# Fitting a helical minibinder to a Borreliaceae flagellar protein

The starting design was a 77-residue minibinder, modelled against a flagellar protein from Borreliaceae. Structures and binding effects here all came from prediction, so they are plausible estimates rather than measurements.

Target sequence: MSDNTNVILKKYLQDLILELKKLKAILEFENTKITQGIIDILETTNPKKDLIVNSINNYYTTINSWLKTQEQIQEEINKLIKDTLSLKEMIYTQYKNTYKMLKKIFAQKKAIPKIQFFKSSFNHKEPILLDVII

Starting binder: MSEKELKEAQRRIKRLAKSNIKIALKFEGQESLFDEYDSFDDDEFSDDEDELVDNLLKKAVEQNPFNKLWKKKKKKQ

Predicted complex (target, then binder):
């Protein structure tokens, strides 16, 4: 009875941890690209992060439903919850870093990172597309 | 680079940043703030916007999706 519920909780928490690690990895990847001046990577990564966040929020709902049925929480489950909280904190640190970097780049008056302007009729002959920061 | 092209690039950077923060708001379960956050001008990073983002991040560190449930049960162990 309680053992079966703990097996289910463990599985959901392990799957949630995997999803959190995927989100963290995408955030680290995009931060690396933004540091290189490749800002438009966010057009690719933002939809991916959105899907992962939806999945994570579904896991939170499911796990909380199972937690409500437990009088006691096994140490292994507590460890997995702590791991989840640690990953969440790391993820928010990465969001803060991304926001700060985008603000810094936004404030640059003469150097804009590589952004695709090919559709603009005002494309300059100089490789604006190829410049990392304008 | 022309002033028009610079402004277009800045607006695009800002829209990408807004999309990124909206995903962080969704991650924290604060989708009710989408309309407020969307209302911020694409031509600047305002002090009010910075305060909202800072409050999101501070709230996220304090807020725990499991905190009250698992802390209460942990004491019984």
């Amino acid at each position: 009875m309680s053992d079966n519920t703990n097996v289910i909780l463990k599985k959901y928490l392990q799957d949630l941890i995997l999803e959190l690690k995927k989100l963290k990895a995408i955030l680290e990847f995009e931060n690396t690209k933004i540091t290189q001046g490749i800002i438009d990577i966010l057009e690719t990564t933002n939809p991916k992060k959105d899907l992962i966040v939806n999945s994570i929020n579904n896991y939170y709902t499911t796990i909380n439903s199972w937690l409500k049925t437990q009088e006691q929480i096994q140490e292994e489950i507590n460890k997995l919850i702590k791991d989840t909280l640690s990953l969440k904190e790391m993820i928010y640190t990465q969001y803060k870093n991304t926001y700060k970097m985008l603000k810094k780049i936004f404030a640059q008056k003469k150097a804009i990172p590589k952004i695709q302007f090919f559709k603009s009729s005002f494309n300059h002959k100089e490789p604006i597309l190829l410049d990392v920061i304008i | 680079m022309s002033e028009k092209e610079l402004k277009e690039a800045q607006r695009r950077i800002k829209r990408l940043a807004k999309s990124n923060i909206k995903i962080a708001l969704k991650f924290e379960g604060q989708e009710s703030l989408f309309d407020e956050y969307d209302s911020f001008d694409d031509d600047e990073f305002s002090d009010d916007e910075d305060e909202l983002v800072d409050n999101l991040l501070k709230k996220a560190v304090e807020q725990n999706p499991f905190n009250k449930l698992w802390k209460k049960k942990k004491k019984k162990q």

The binder's first helix lay along the target's helices, with Ile13 and Ala17 against target Leu102, Ile21 against target Tyr99, and Phe27 among target residues including Leu23, Val53, Ile56 and Tyr92. Binder Phe45 and the third helix covered the target's stretch from Tyr92 to Phe106. The fourth helix brought Phe66 and Trp70 to a patch around target Ile81. Each candidate was made from, and compared with, the baseline: the best design up to that point.

## 1. F27L

F27L ranked better than the starting design. The binder's phenylalanine had touched target Leu20, Lys88, Ile91 and Tyr92, whereas leucine kept only the contacts with target Leu23, Val53 and Ile56 and added a backbone hydrogen bond to target Tyr60. Farther away, binder Asp47 gained a salt bridge to target Lys103. The smaller, more flexible side chain may have let the binder settle more comfortably while still filling a hydrophobic site. F27L entered the baseline.

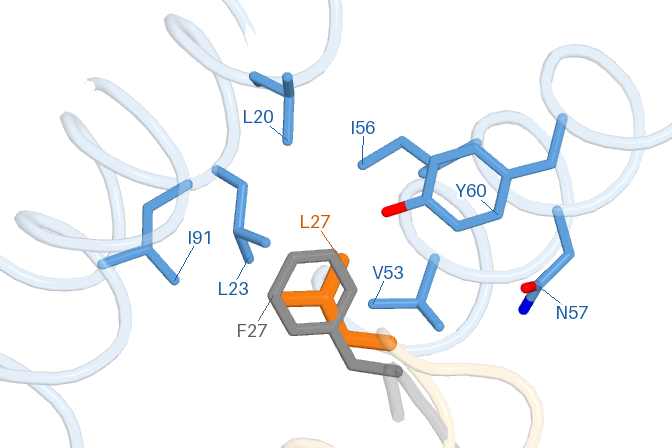
F27L near target Leu23, Val53, Ile56 and Tyr60, with the old side chain in gray, the new one in orange and target residues in blue. These views use one predicted model apiece and draw its polar contacts as dashes; the discussion ignores those that don't recur across predictions.

## 2. F66H

F66H was predicted to diminish binding. In the binder's fourth helix, Phe66 had rested against target Tyr60, Ile63, Asn64 and Thr84. Histidine held on to Asn64 alone, to which it hydrogen-bonded. That bond probably could not repay the loss of nonpolar contact, and phenylalanine stayed.

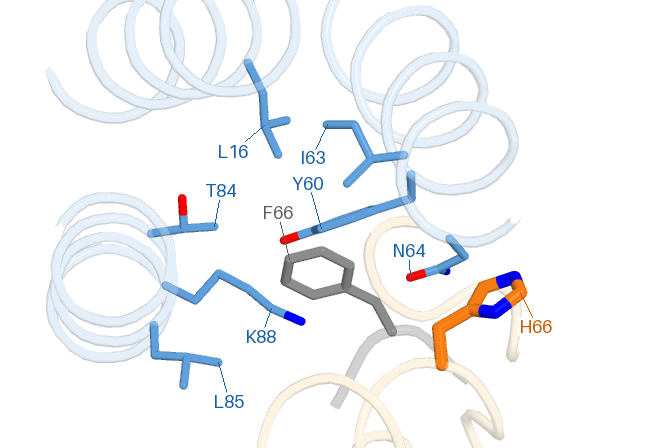
F66H beside target Tyr60, Ile63, Asn64 and Thr84.

## 3. A24V+D50N

A24V+D50N was predicted to be tolerated, with no net gain. In the binder's first helix, Val24 kept alanine's contact with target Tyr95 and also reached target Tyr92. In the third helix, Asn50 lost aspartate's contacts with target Tyr99 and replaced the salt bridge to target Lys103 with a hydrogen bond. Either the effects offset each other or both were small; neither mutation was kept.

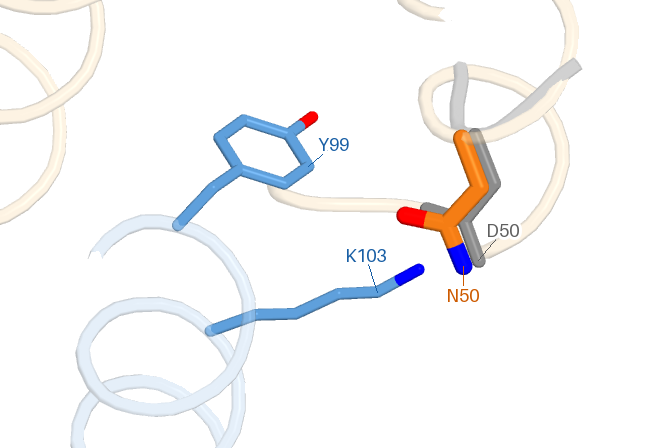
D50N with target Tyr99 and Lys103.

## 4. E44T+W70Y

Predicted affinity rose with E44T+W70Y. Binder loop residue 44 only grazed target Phe106, before and after. Binder Tyr70 retained tryptophan's contacts with target Ile73 and Ile81, added target Leu85, and formed a hydrogen bond to target Asn78, which tryptophan had merely touched. A ring bearing a hydroxyl plausibly suited this hydrophobic patch with a polar edge, although the two mutations were not tested apart. Both joined F27L in the baseline.

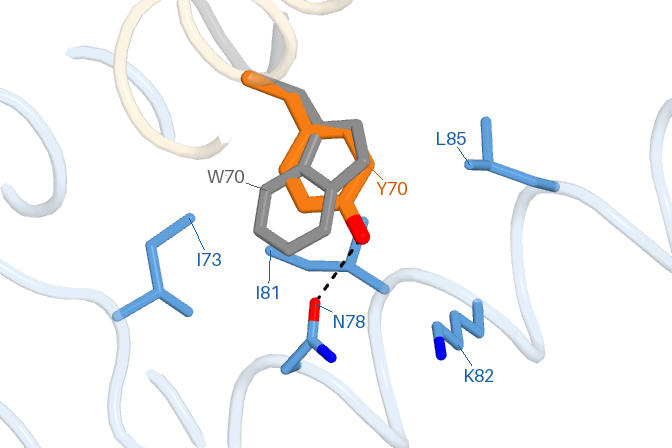
W70Y among target Ile73, Asn78, Ile81 and Leu85.

## 5. L6I+V61L

L6I+V61L scored level with the baseline. Near the binder's N-terminus, Leu6 had leaned on target Ile112, but isoleucine only brushed it and target Lys109. In the third helix, Leu61 reached target Tyr92, where the shorter valine had made no lasting contact. A small loss may have balanced a small gain, and the pair was set aside.

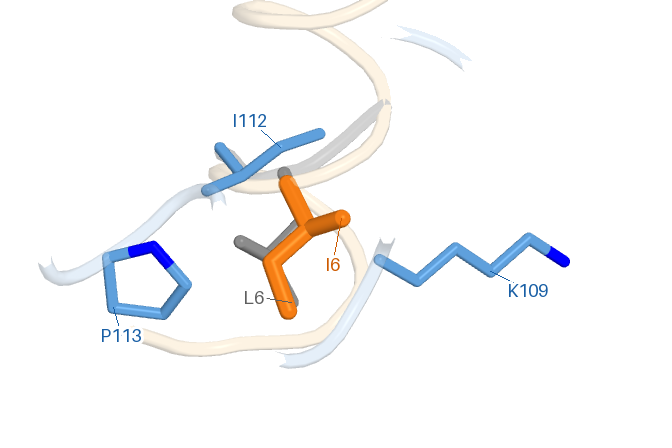
L6I near target Lys109, Ile112 and Pro113.

## 6. L16Y+L25V

L16Y+L25V left predicted binding essentially unchanged. Binder Tyr16 extended leucine's contact with target Leu42 to target Ile39 and Glu43, hydrogen-bonding to the latter. Binder residue 25 stayed clear of the target. Farther along the first helix, binder Ser19 and Asn20 lost their hydrogen bonds to target Asn46 and Lys49, which may have offset the larger footprint. The baseline stood.

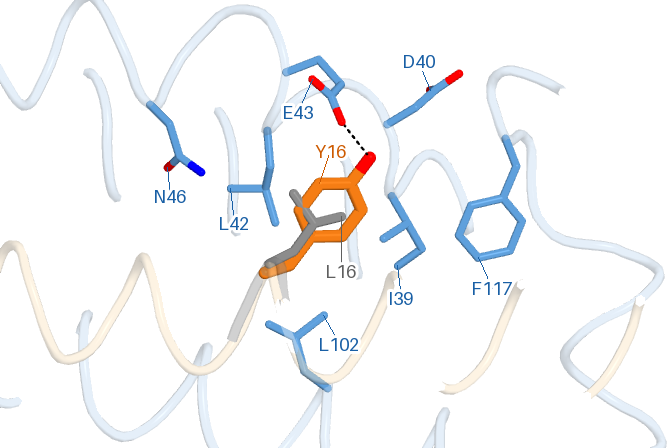
L16Y beside target Ile39, Leu42 and Glu43.

## 7. V61L+N64S

V61L+N64S ranked alongside the baseline and was not adopted. Binder Leu61 again reached target Tyr92, while binder loop residue 64 only skimmed target Lys88 as either asparagine or serine. Binder Asp54 lost its salt bridge to target Lys96. In neither pairing did the added contact at position 61 bring a net benefit.

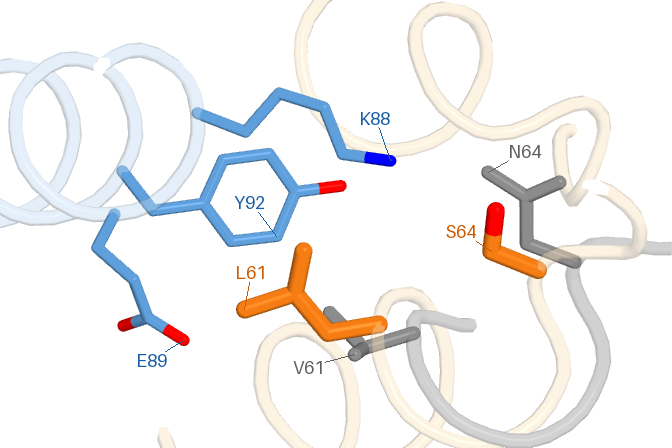
V61L+N64S near target Lys88, Glu89 and Tyr92.

## 8. L27I+G29K

L27I+G29K scored below the baseline. Binder Ile27 kept target Val53 but exchanged Leu23 and Ile56 for Tyr92, and neighboring binder Lys26 lost its hydrogen bond to target Asn54. Binder loop residue 29 remained only marginally in touch with target Asn57. Isoleucine's branch near the backbone may have fitted the site poorly, or the loop may have needed glycine's flexibility. The candidate could not distinguish these explanations and was dropped.

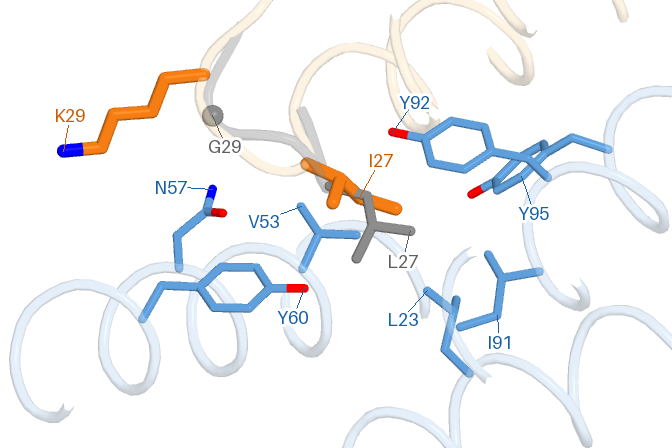
L27I+G29K with target Leu23, Val53, Asn57 and Tyr92.

## 9. E5P+F66L

E5P+F66L made little difference to predicted affinity. Binder residue 5 had no persistent target contact in either form. Binder Leu66 kept target Tyr60 but lost Ile63 and Ile81, while hydrogen bonds appeared nearby, including one from binder Asn64 to target Tyr60. Set beside the histidine result, this suggested that nonpolar character mattered more at position 66 than a ring. Neither mutation was retained.

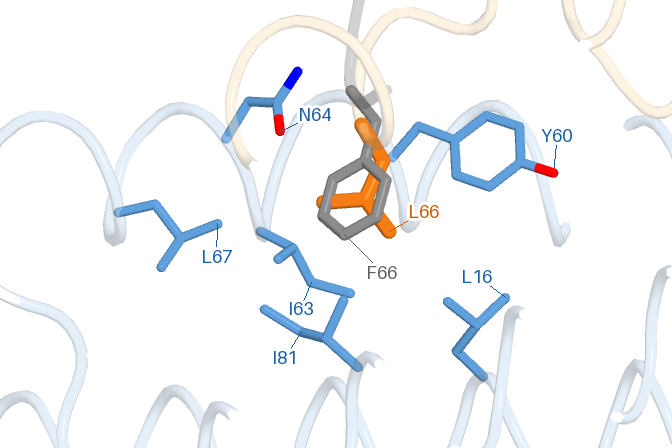
F66L among target Tyr60, Ile63 and Ile81.

## 10. L16Y+T44V

L16Y+T44V was predicted to be neutral. Binder Tyr16 again spread beyond target Leu42, touching Ile39 and hydrogen-bonding to both Asp40 and Glu43. Binder Val44, like threonine, was only on the fringe of target Phe106. No losses elsewhere explained the lack of gain, though hydrogen bonds to exposed carboxylates often do little more than replace bonds to water. The baseline was unchanged.

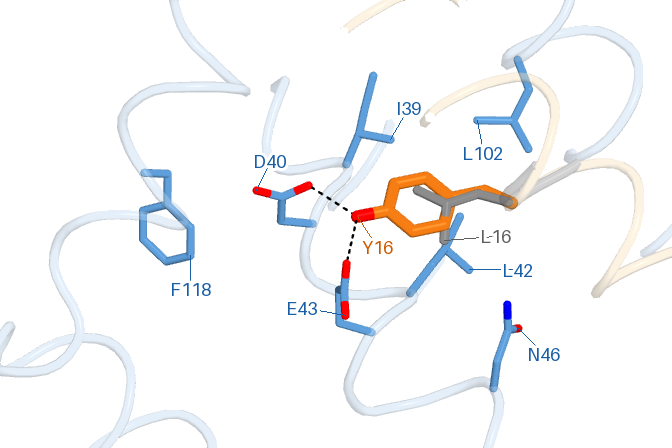
L16Y with target Ile39, Asp40, Leu42 and Glu43.

## 11. E3Y+K14Q

Predicted affinity fell with E3Y+K14Q. Binder residue 3 remained off the interface, and binder Gln14 lay against target Phe106 as lysine had. However, binder Gln10 lost its hydrogen bond to the backbone of target Phe106, and binder Asp50 lost its packing with target Tyr99. A shift of the first helix might have been responsible, but the mutated residues' own contacts offered no explanation. Both mutations were discarded.

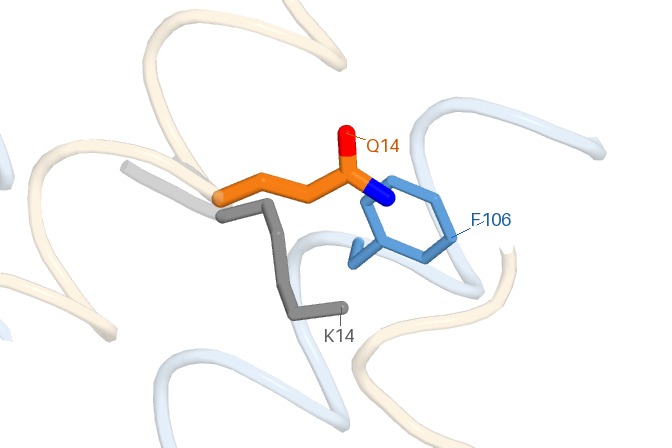
K14Q next to target Phe106.

## 12. E5A+K58F

E5A+K58F ranked about the same as the baseline. Neither binder position, in the first and third helices respectively, engaged the target consistently before or after mutation. The new aromatic ring thus found no partner on the target, and the pair was not carried forward.

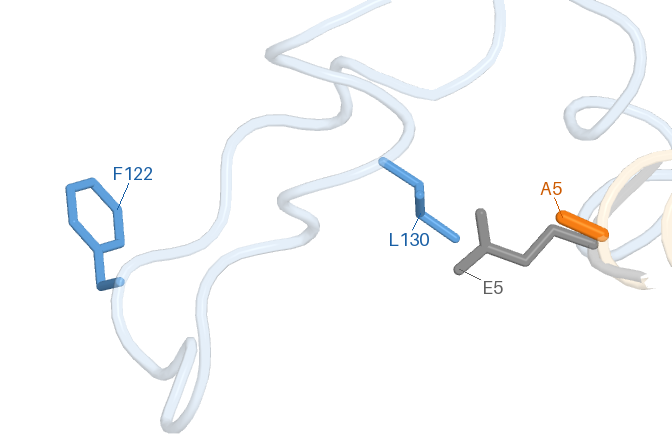
E5A shown with target Phe122 and Leu130.

## 13. K14Y+I21K

K14Y+I21K was predicted to be severely damaging. In the baseline, binder Lys14 had met target Phe106 and binder Ile21 had met target Tyr99. The candidate could not be placed reliably on the target, so its contacts could not be read. A charge at the hydrophobic position 21 was a plausible cause, but the other candidate that replaced Lys14 had also ranked worse. The baseline kept both original residues.

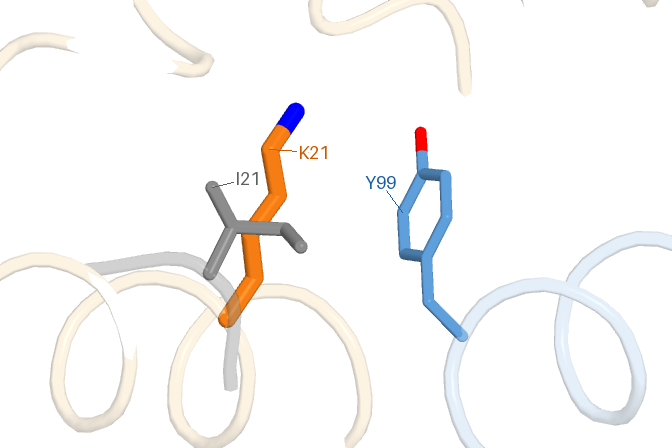
I21K shown with target Tyr99.

## 14. A17R

A17R ranked worse than the baseline. The binder's small Ala17 had sat against target Leu102, whereas arginine lay against target Tyr99 instead. Binder Ile13 also lost Leu102, binder Phe45 moved from Tyr99 to Leu102, and binder Gln10 lost its bond to the backbone of target Phe106. The long, charged side chain probably crowded a close-fitting hydrophobic region, so alanine remained.

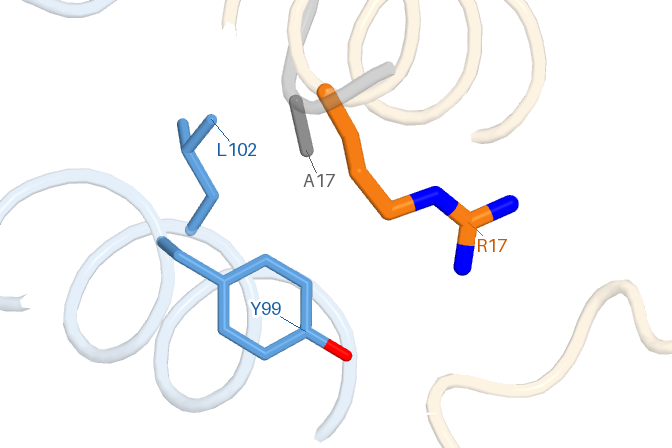
A17R beside target Tyr99 and Leu102.

## 15. I23L

I23L was predicted to be tolerated but not advantageous. In the binder's first helix, leucine kept isoleucine's contacts with target Asn46 and Lys49 and added target Asp50 and Tyr95. Binder Ser19 and Asn20 lost their hydrogen bonds to Asn46 and Lys49, with Asn20 bonding to the backbone of target Tyr95 instead. This looked like an even exchange, and Ile23 stayed.

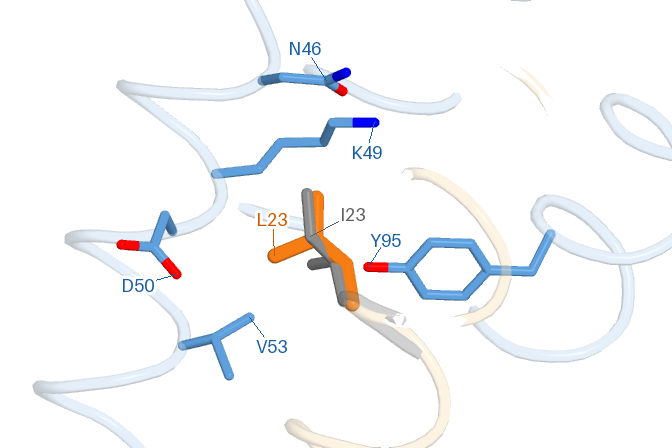
I23L among target Asn46, Lys49, Asp50 and Tyr95.

## 16. P65N

With P65N, predicted affinity held steady. At the start of the binder's fourth helix, proline had made only glancing contact with target Asn64, while the mutant residue formed a backbone hydrogen bond to it. The bond may have been too peripheral to matter, and the mutation was not kept.

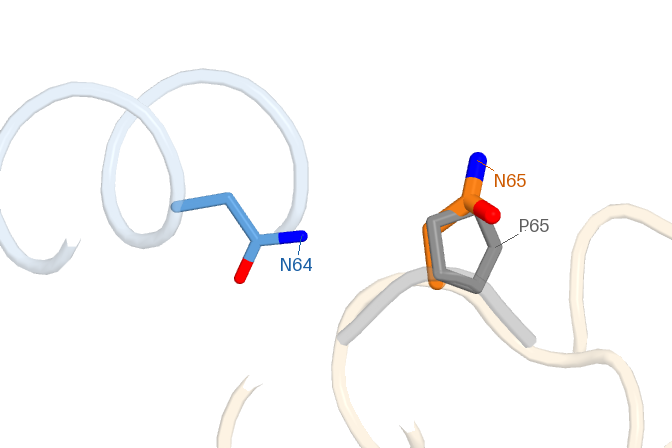
P65N next to target Asn64.

## 17. R12Y

R12Y scored on a par with the baseline. Binder Arg12 had formed a salt bridge with target Glu43; tyrosine hydrogen-bonded to that glutamate and rested against it and target Ile39. Packing and a neutral bond apparently compensated for the lost charge pair. Arginine remained in the baseline.

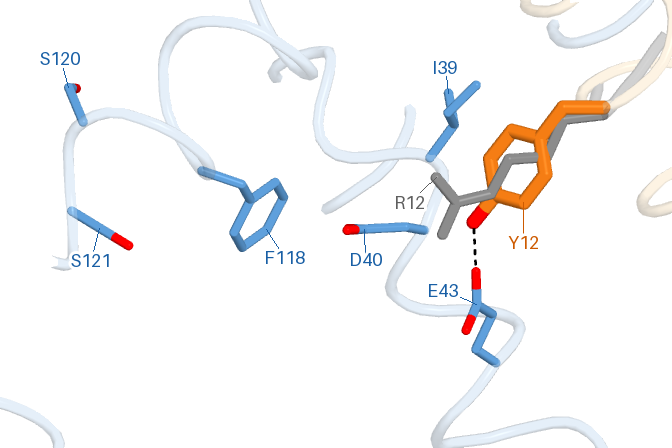
R12Y near target Ile39, Asp40 and Glu43.

## 18. G29T+N67F

G29T+N67F was predicted to diminish binding sharply. Binder Thr29 lost glycine's faint contact with target Asn57. In the fourth helix, binder Phe67 settled against target Leu85, which asparagine had only grazed. These modest changes did not account for so large a drop. Both candidates that replaced Gly29 had ranked worse, hinting that the loop needed glycine, though each carried a second mutation. The pair was rejected.

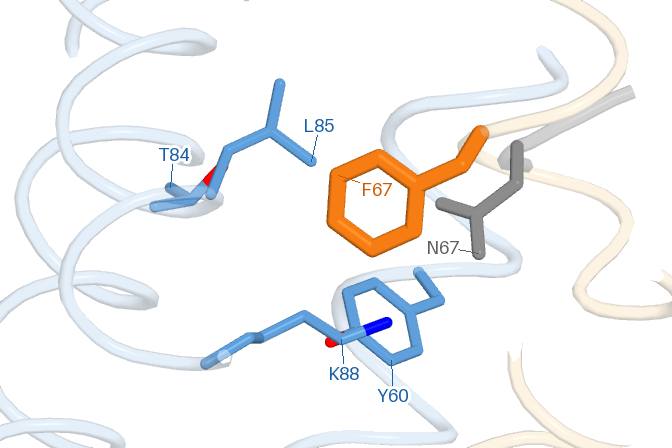
N67F near target Thr84, Leu85 and Lys88.

## 19. I23L+D47E

I23L+D47E neither raised nor lowered predicted affinity appreciably. Binder Leu23 again added target Asp50 and Tyr95, with the same exchange of hydrogen bonds around binder Ser19 and Asn20. Binder Glu47 preserved aspartate's salt bridge to target Lys103, so either acid seemed able to reach that flexible lysine. The baseline stood.

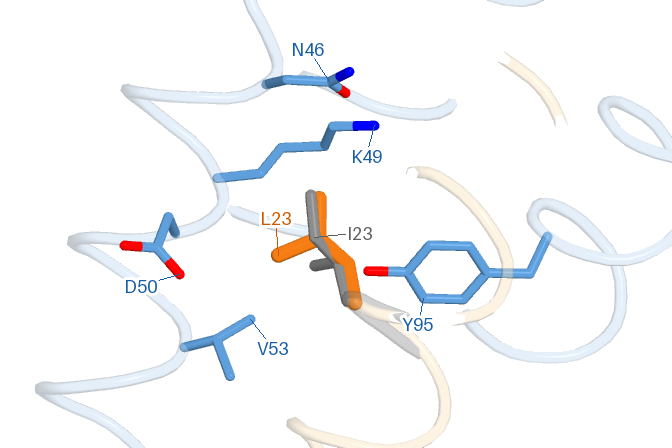
I23L with target Asn46, Lys49, Asp50 and Tyr95.

## The resulting design and what the target favored

The best design overall was candidate 4, carrying F27L+E44T+W70Y. It ranked better than the start, and its interface was predicted with confidence.

Final binder: MSEKELKEAQRRIKRLAKSNIKIALKLEGQESLFDEYDSFDDDTFSDDEDELVDNLLKKAVEQNPFNKLYKKKKKKQ

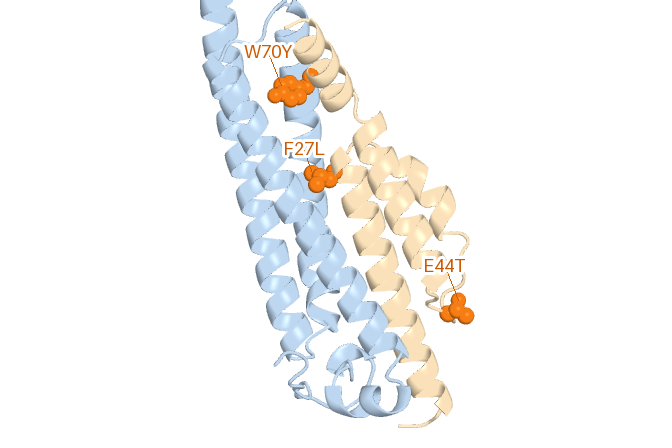
The whole final complex, with the target in pale blue, the binder in pale orange and the side chains that differ from the start as orange spheres.

The predictions favored well-fitted nonpolar side chains at the center of the interface. Binder position 27 did better with leucine than phenylalanine against target Leu23, Val53 and Ile56. Around target Tyr99, Leu102 and Phe106, the best design kept a small Ala17 alongside hydrophobic Ile13, Ile21 and Phe45. Position 66 favored a nonpolar residue, phenylalanine or apparently leucine, against target Tyr60. Tyrosine at position 70, though introduced together with E44T, appeared well matched to target Ile73, Ile81, Leu85 and Asn78.

The polar contacts allowed more latitude. Binder Arg12 paired with target Glu43, and binder Asp47 and Asp50 with target Lys103, yet candidates with other hydrogen-bonding or acidic residues at these positions ranked about the same. Extra contacts from binder positions 16, 23 and 61 brought no predicted gain.

The predictions argued most directly against arginine at binder position 17 and histidine at 66. On the less certain evidence of paired mutations, they also discouraged lysine at 21, isoleucine at 27, phenylalanine at 67, and replacing Lys14 or Gly29.